Target, an ABM domain-containing protein from Bacteroidota: MTELRIVAVIVVKAEFQNELEKAFQNVVDGTRKEDGNISYDLHQDVKNPLKYTILESWKSQAAIDEHNNTDHFKAFVKAIEGKVESLSVDIIKKVY

Starting design, an 80-residue minibinder: SEEEKEAKKENARKLILYTPGGLMLLKVLMKSDKRFKPFGKNPRLMEIAEEGGENLSNREKMRELKKEFLELFEKAVDEQ

Predicted starting complex, target first:
């Protein structure tokens, strides 16, 4: 199985930003404990403080599938419902 | 525009086909992302997204839900 990377971009609504900081911390902390996770790092855009990017590295597609079934991922999805302006996810592989 | 319609379809296909939790993420988008929020008023699309979150381990059910979601979603995009 090939290592996979994920670029997840989340723009939060301003009124929920402080509340969602804990939700981000919880999903990052939980995900980093998963055996299949190589890295999982939260970033904030330098020009738009409401725009967050999670850069992720995973051992395999099976590892990503396991991640999506975890309590910490499900809790994160529930926490952000109705509280984001936009969300996008790209799944990519290293070719150089 | 047609470019915007195709981009919405492609984003949905990408989430649904490549991410097992993709229906859960589409539910988030339909509740708040301005590009997808109008589709959250479609009760069947919301039902499928909710059912997908409840059936993550059922591959056959998930396949059926993904197929139906894509058919309805792409039709709704074309009708905008």

The site on the target combined a helical face, from Q61 to I80, with a strand running from E85 to I91. A loop beginning at E81 joined the two, and I6 and K13 lay nearby. All structures and changes in binding described here were computed, and none was tested by experiment.

In the starting design, binder helix 2 laid P20 against target D65, M24 against F73, V28 against I80, and L25, V28 and L29 against L87. Its K27 and K31 formed salt bridges with target E81. From helix 1, K14 paired with target D90 and L15 touched V89. Each design was made from the best so far, called the parent, and every substitution was in the binder.

Design 1, L15F/S32D, left the modelled interaction about as strong as the parent's. In helix 1, F15 lost the contact leucine had made with target V89. At the end of helix 2, D32 hydrogen bonded to the backbone of target G82 and K83, where serine had used V84. Binder R35 also gained a bond to the target L87 backbone, so gains and losses may have cancelled.

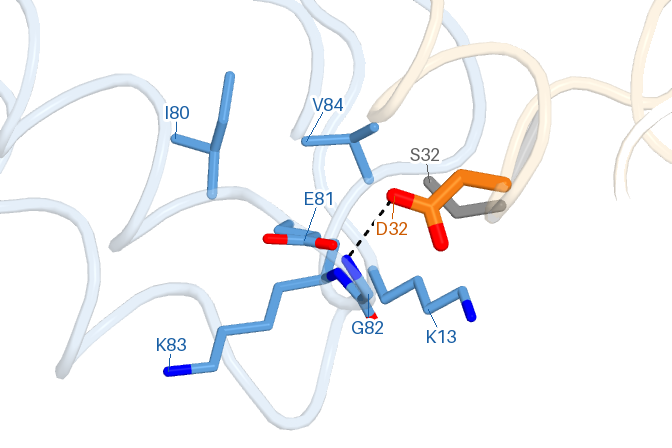
S32D near target K13 and I80 to V84, with the old side chain gray, the new one orange and target residues blue, as in all close-ups. In every panel, a dashed line is a polar contact in that particular model; the text goes by what most predictions agree on, which may be fewer bonds.

With G21N/L25Q in design 2, the modelled interaction got weaker. In the parent's helix 2, G21 had grazed target N68 and L25 had rested on L87, but the variant could not be placed reliably. Crowding at position 21 or a polar amide against the target's leucine could have been responsible.

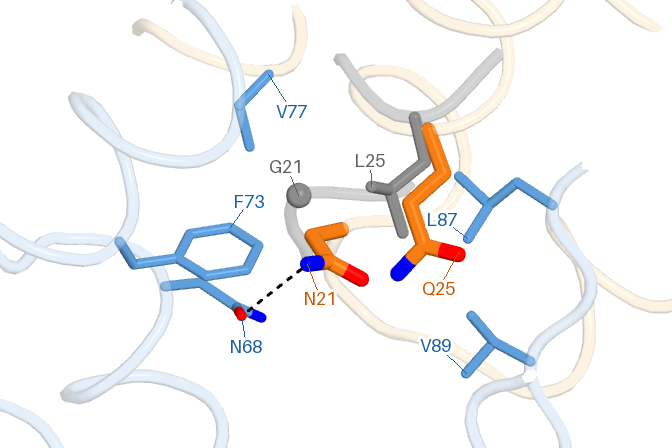
G21N and L25Q with target N68, F73, V77, L87 and V89.

Design 3 carried L29Y, which weakened the modelled interaction. L29 in helix 2 had covered part of target L87. The larger aromatic ring may have fitted poorly there, although no dependable binding arrangement emerged to confirm this.

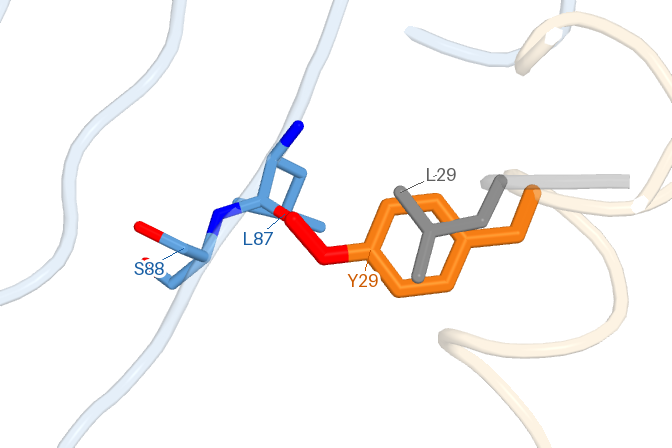
L29Y beside target L87 and S88.

P20I/L29A, design 4, made little difference to the modelled interaction. At the start of helix 2, I20 kept proline's contact with target D65 and added N68, while A29 no longer reached L87. Binder Y18 picked up target Q61 and I91, and binder R35 bonded to the L87 backbone, perhaps offsetting the missing leucine. The parent stayed.

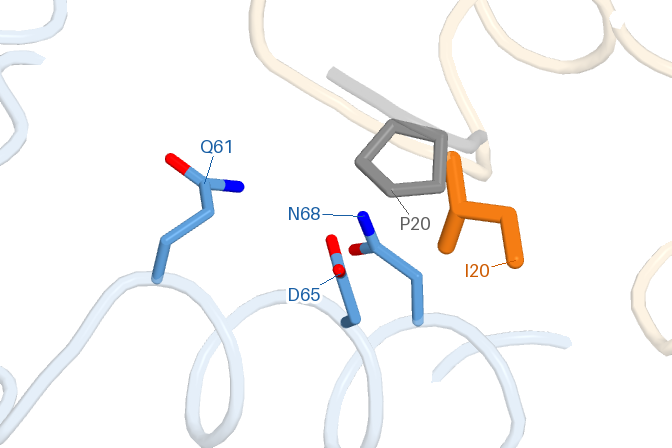
P20I with target Q61, D65 and N68.

The modelled interaction became weaker in design 5, L56R. This binder loop leucine had leaned on target N69, and with arginine the binder's placement was uncertain. A long, charged side chain may have been a poor replacement for that packing contact, particularly near positively charged target K74.

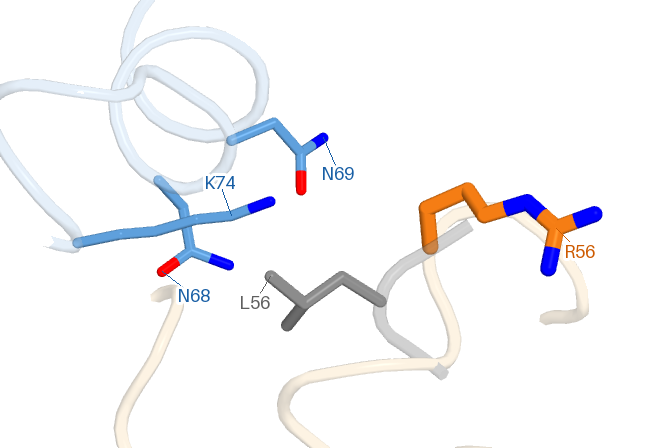
L56R near target N68, N69 and K74.

Design 6, R35M, also gave a weaker modelled interaction. R35, in the loop after helix 2, had only brushed target S86 and L87, and the variant had no well-defined position on the target. Methionine removed a charge and hydrogen bond donors, but such light contacts did not explain the loss.

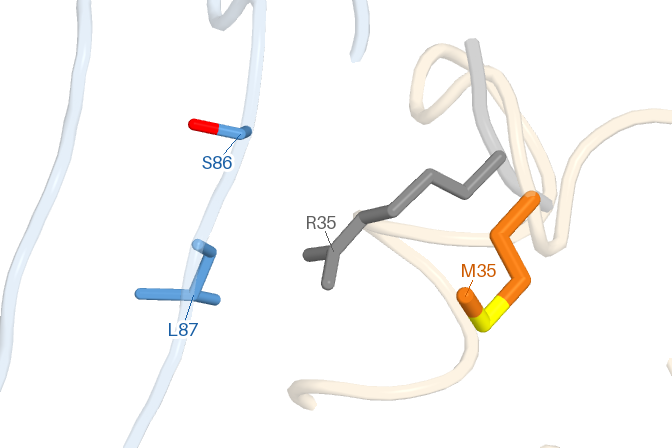
R35M beside target S86 and L87.

In design 7, M24E/D33K weakened the modelled interaction. M24 in helix 2 had lain against target F73, and loop residue D33 against E85 and S86. The new contacts could not be assigned reliably. A carboxylate facing a phenyl ring was a plausible cost, but its effect could not be separated from the charge reversal at position 33.

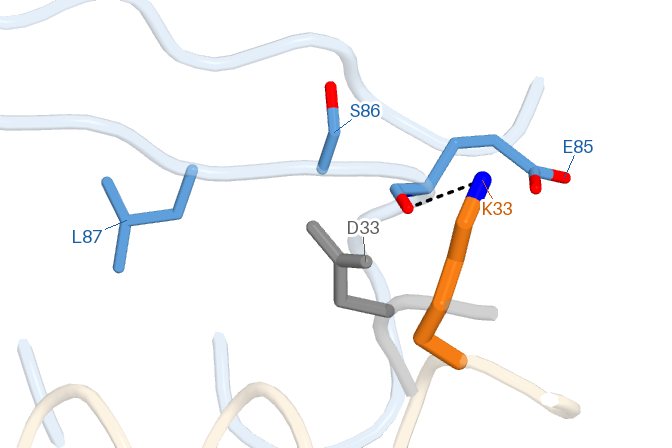
D33K with target E85, S86 and L87.

Design 8 combined K31N/R35N, and the modelled interaction got weaker. The short, neutral asparagines removed the charge that helix 2 had paired with target E81 and the loop arginine near S86 and L87. The complex was too uncertain to show what replaced them, and either loss could have mattered.

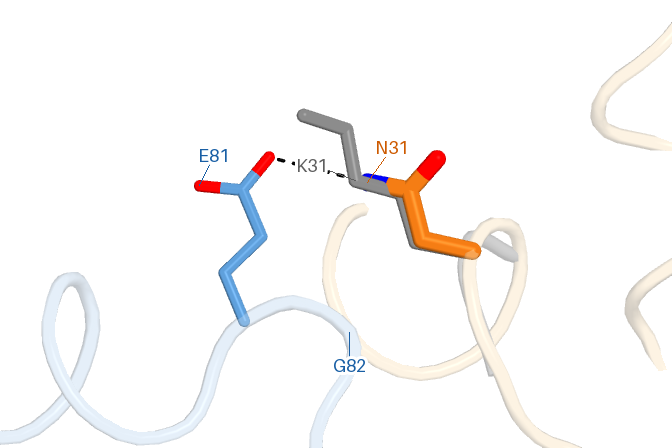
K31N near target E81 and G82.

K31Y alone, in design 9, produced a weaker modelled interaction. Tyrosine could not reproduce lysine's salt bridge with target E81, and the binder found no convincing placement. Together with design 8, this suggested that a positive charge was useful at this end of helix 2.

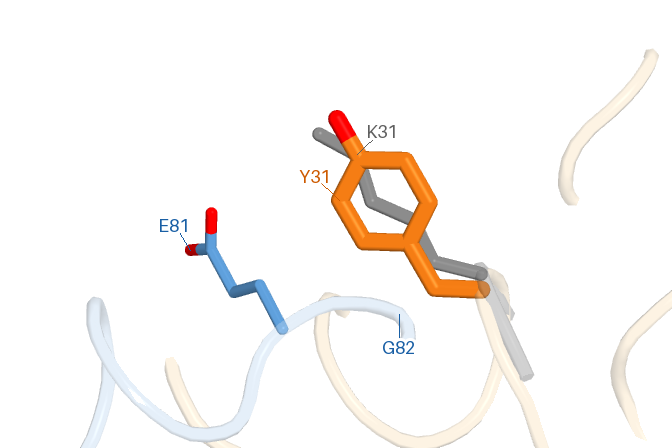
K31Y near target E81 and G82.

Design 10, L56M, left the modelled interaction essentially unchanged. The loop's contact moved from target N69 to N68. Methionine, flexible and uncharged, apparently stood in for leucine better than arginine had, but the starting design remained the parent.

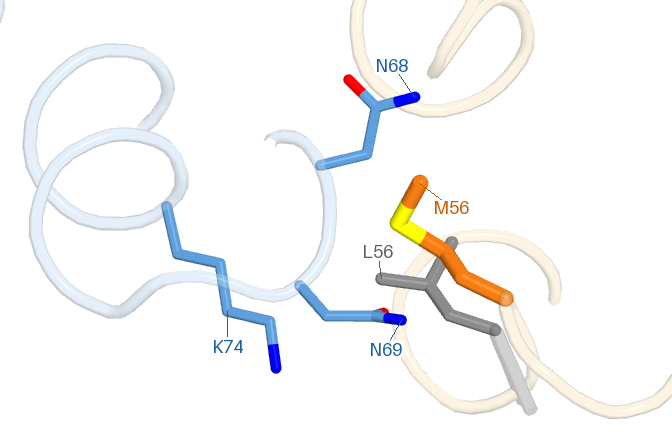
L56M with target N68, N69 and K74.

With S1G/T19G in design 11, the modelled interaction got stronger. Position 1 had no lasting target contact before or after. Position 19, in the turn between helices 1 and 2, still only skimmed target N68 and I91, and now I64 too. Next to it, binder P20 moved from target D65 to I6, and the binder G21 backbone gained a hydrogen bond to target N68. Glycine may have let the turn settle more favorably, though neither substitution was tried alone. Both were carried forward.

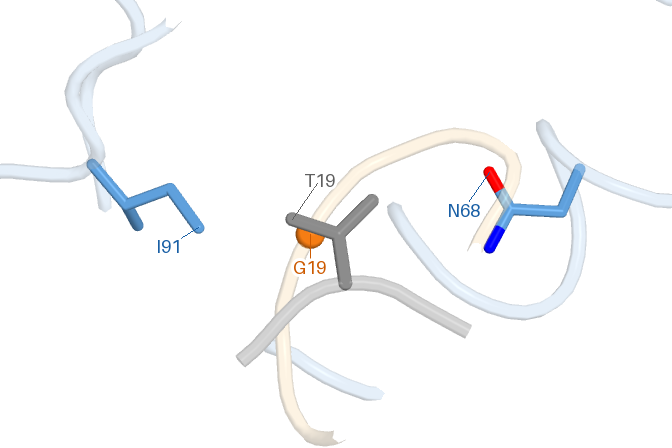
T19G beside target N68 and I91.

Design 12 put G19F on this new parent, with no appreciable change in the modelled interaction. Where glycine had hardly reached the target, phenylalanine nestled against I6, I64, V89 and I91. The added hydrophobic contact may have been offset by the loss of glycine's backbone freedom in the turn. G19 was retained.

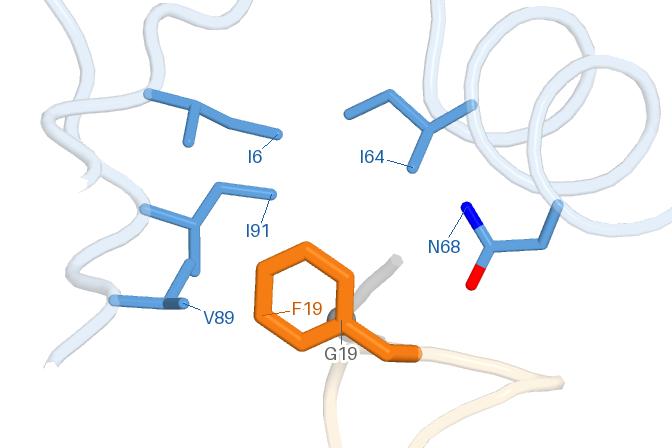
G19F among target I6, I64, N68, V89 and I91.

K41E/G52A strengthened the modelled interaction in design 13. Neither position 41 in helix 3 nor position 52 in helix 4 made steady contact with the target, before or after. However, binder Y18 now lay against target I6 and N68 and hydrogen bonded to N68, while binder P20 left I6. Alanine favors helices more than glycine does, so an indirect effect through the fold was possible, as was one from the charge reversal. This design became the parent.

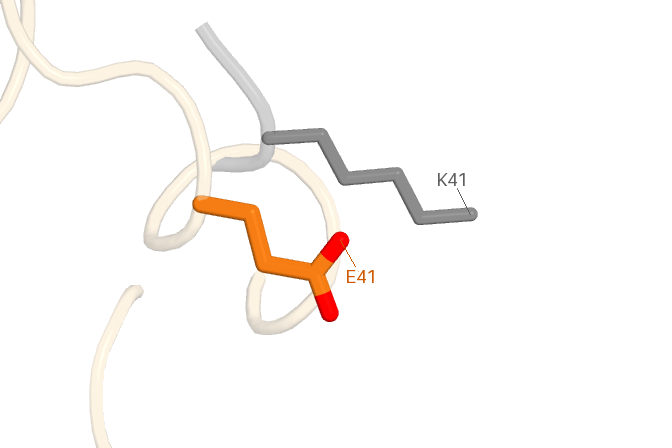
K41E, with no target residue close enough to be drawn.

Design 14, Y18R/K31R, made the modelled interaction much weaker. At the end of helix 1, Y18 had contacted target I6, N68, F73, V89 and I91. R18 kept only I91 of these, alongside a backbone hydrogen bond to Q61, and the bonds from binder positions 18 and 21 to target N68 disappeared. Because R31 preserved the salt bridge with target E81, losing the aromatic ring from a largely hydrophobic patch seemed the likelier cause.

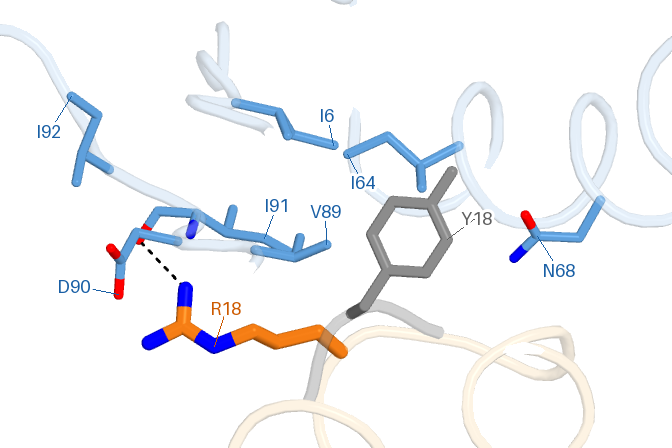
Y18R with target I6, I64, N68 and V89 to I92.

The modelled interaction weakened sharply with L56V in design 15. The shorter, beta-branched valine touched target K74 instead of N69. Elsewhere, binder Y18 lost its packing against target N68 and F73, and binder M24 replaced L25 against F73. A small loop substitution thus appeared to have shifted the center of the interface.

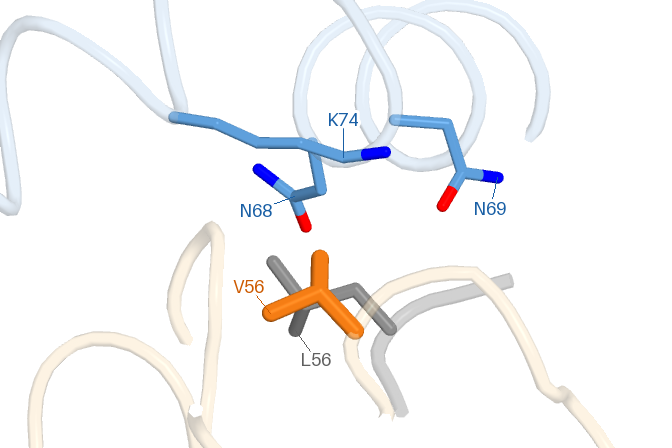
L56V near target N68, N69 and K74, with the old binder laid onto the new pose.

Design 16 introduced P20W/L25I and had a far weaker modelled interaction. In the parent's helix 2, P20 had sat against target D65 and N68, and L25 against F73 and L87. No trustworthy arrangement was obtained for the variant. Since isoleucine had been tolerated at position 20 in design 4, tryptophan may have been too bulky, although the altered branching at position 25 could also have contributed.

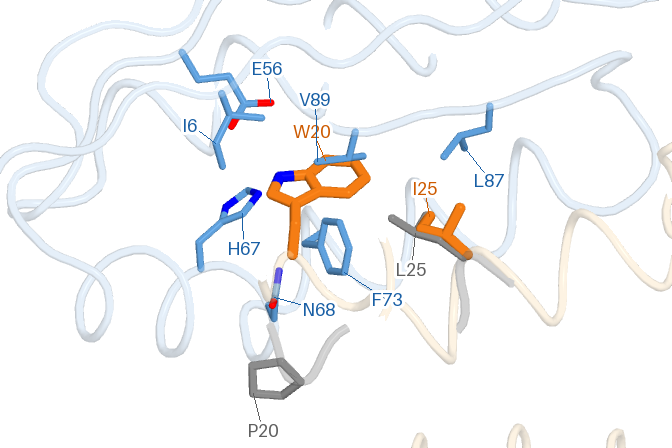
P20W and L25I near target I6, H67, N68, F73 and L87, with the variant laid onto the earlier design's pose.

For design 17, N11V/L29Y, the modelled interaction was weaker. N11 in helix 1 had hydrogen bonded to the backbone of target L87 and touched S88, and valine did neither. Y29 kept leucine's contact with target L87 and added hydrogen bonds to the L87 and S88 backbone. These new bonds were evidently not enough, and since L29Y had also been unfavorable in design 3, both substitutions may have carried a cost.

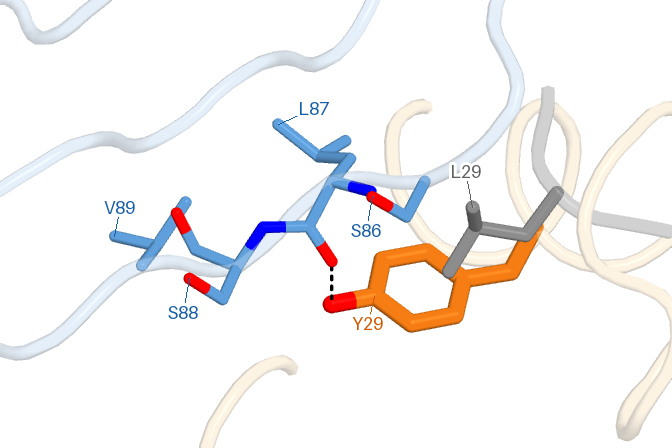
L29Y along target S86, L87, S88 and V89.

P20H/V28F, design 18, greatly weakened the modelled interaction. P20 had met target D65 and N68, while V28, farther along helix 2, had fitted against I80 and E81. The variant's placement was unresolved. Rigid aromatic rings at these two compact positions may have kept the helix from lying close to the target.

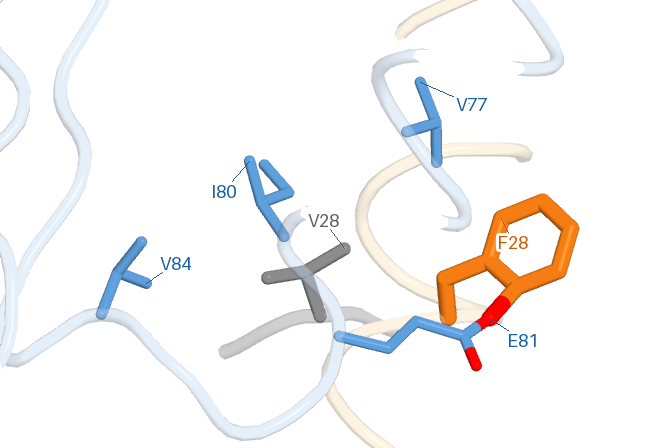
V28F with target V77, I80, E81 and V84.

In design 19, M62I made the modelled interaction much stronger. Neither methionine nor isoleucine at this helix 5 position was in steady contact with the target. Binder S32 gained a backbone hydrogen bond to target K13, moved its other bond from the backbone of V84 to that of G82, and settled against V84. Binder Y18 lost its contact with target I91. Repacking within the binder may have adjusted helix 2, but the contacts did not fully explain so large a gain. The substitution was kept.

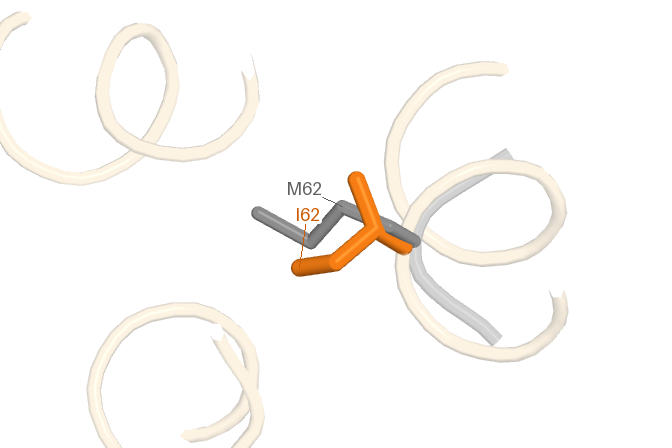
M62I, with no target residue near enough to be drawn.

Design 19 was the best overall, with a modelled interaction far stronger than that of the starting design. It carried S1G/T19G/K41E/G52A/M62I.

Final sequence: GEEEKEAKKENARKLILYGPGGLMLLKVLMKSDKRFKPFGENPRLMEIAEEAGENLSNREKIRELKKEFLELFEKAVDEQ

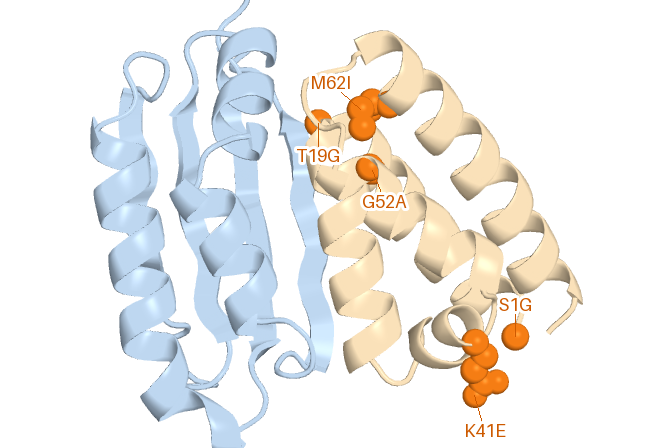
The whole final complex, with the target pale blue, the binder pale orange and the side chains that differ from the start as orange spheres.

The predictions favored a binder that covered the hydrophobic surface between the target's helical face and strand. An aromatic residue suited binder position 18, where tyrosine ended up against target I6, I64, F73 and V89 while hydrogen bonding to N68. Around it, medium-sized nonpolar side chains carried the interface: binder L15, L25 and L29 on target L87, M24 on K74 and V77, and V28 on I80. In the binder loop at position 56, leucine or methionine fared better than arginine or valine.

Polar contacts framed this patch. The favored design kept binder K14 opposite target D90, and K27 and K31 opposite E81. Small polar side chains, binder N11 and S32, bonded to the target backbone, and the G21 backbone bonded to target N68, next to a turn where glycine or phenylalanine served about equally at position 19.

The predictions argued against tyrosine at binder position 29 and against removing the positive charge at 31 or 35. Designs with charged or polar replacements at 18, 24 or 25, or aromatic rings at 20 or 28, were also disfavored, though that evidence came from paired substitutions. Every retained substitution lay at a position with little or no target contact, so the predictions favored preserving the contacting side chains while adjusting the turn and helices that supported them.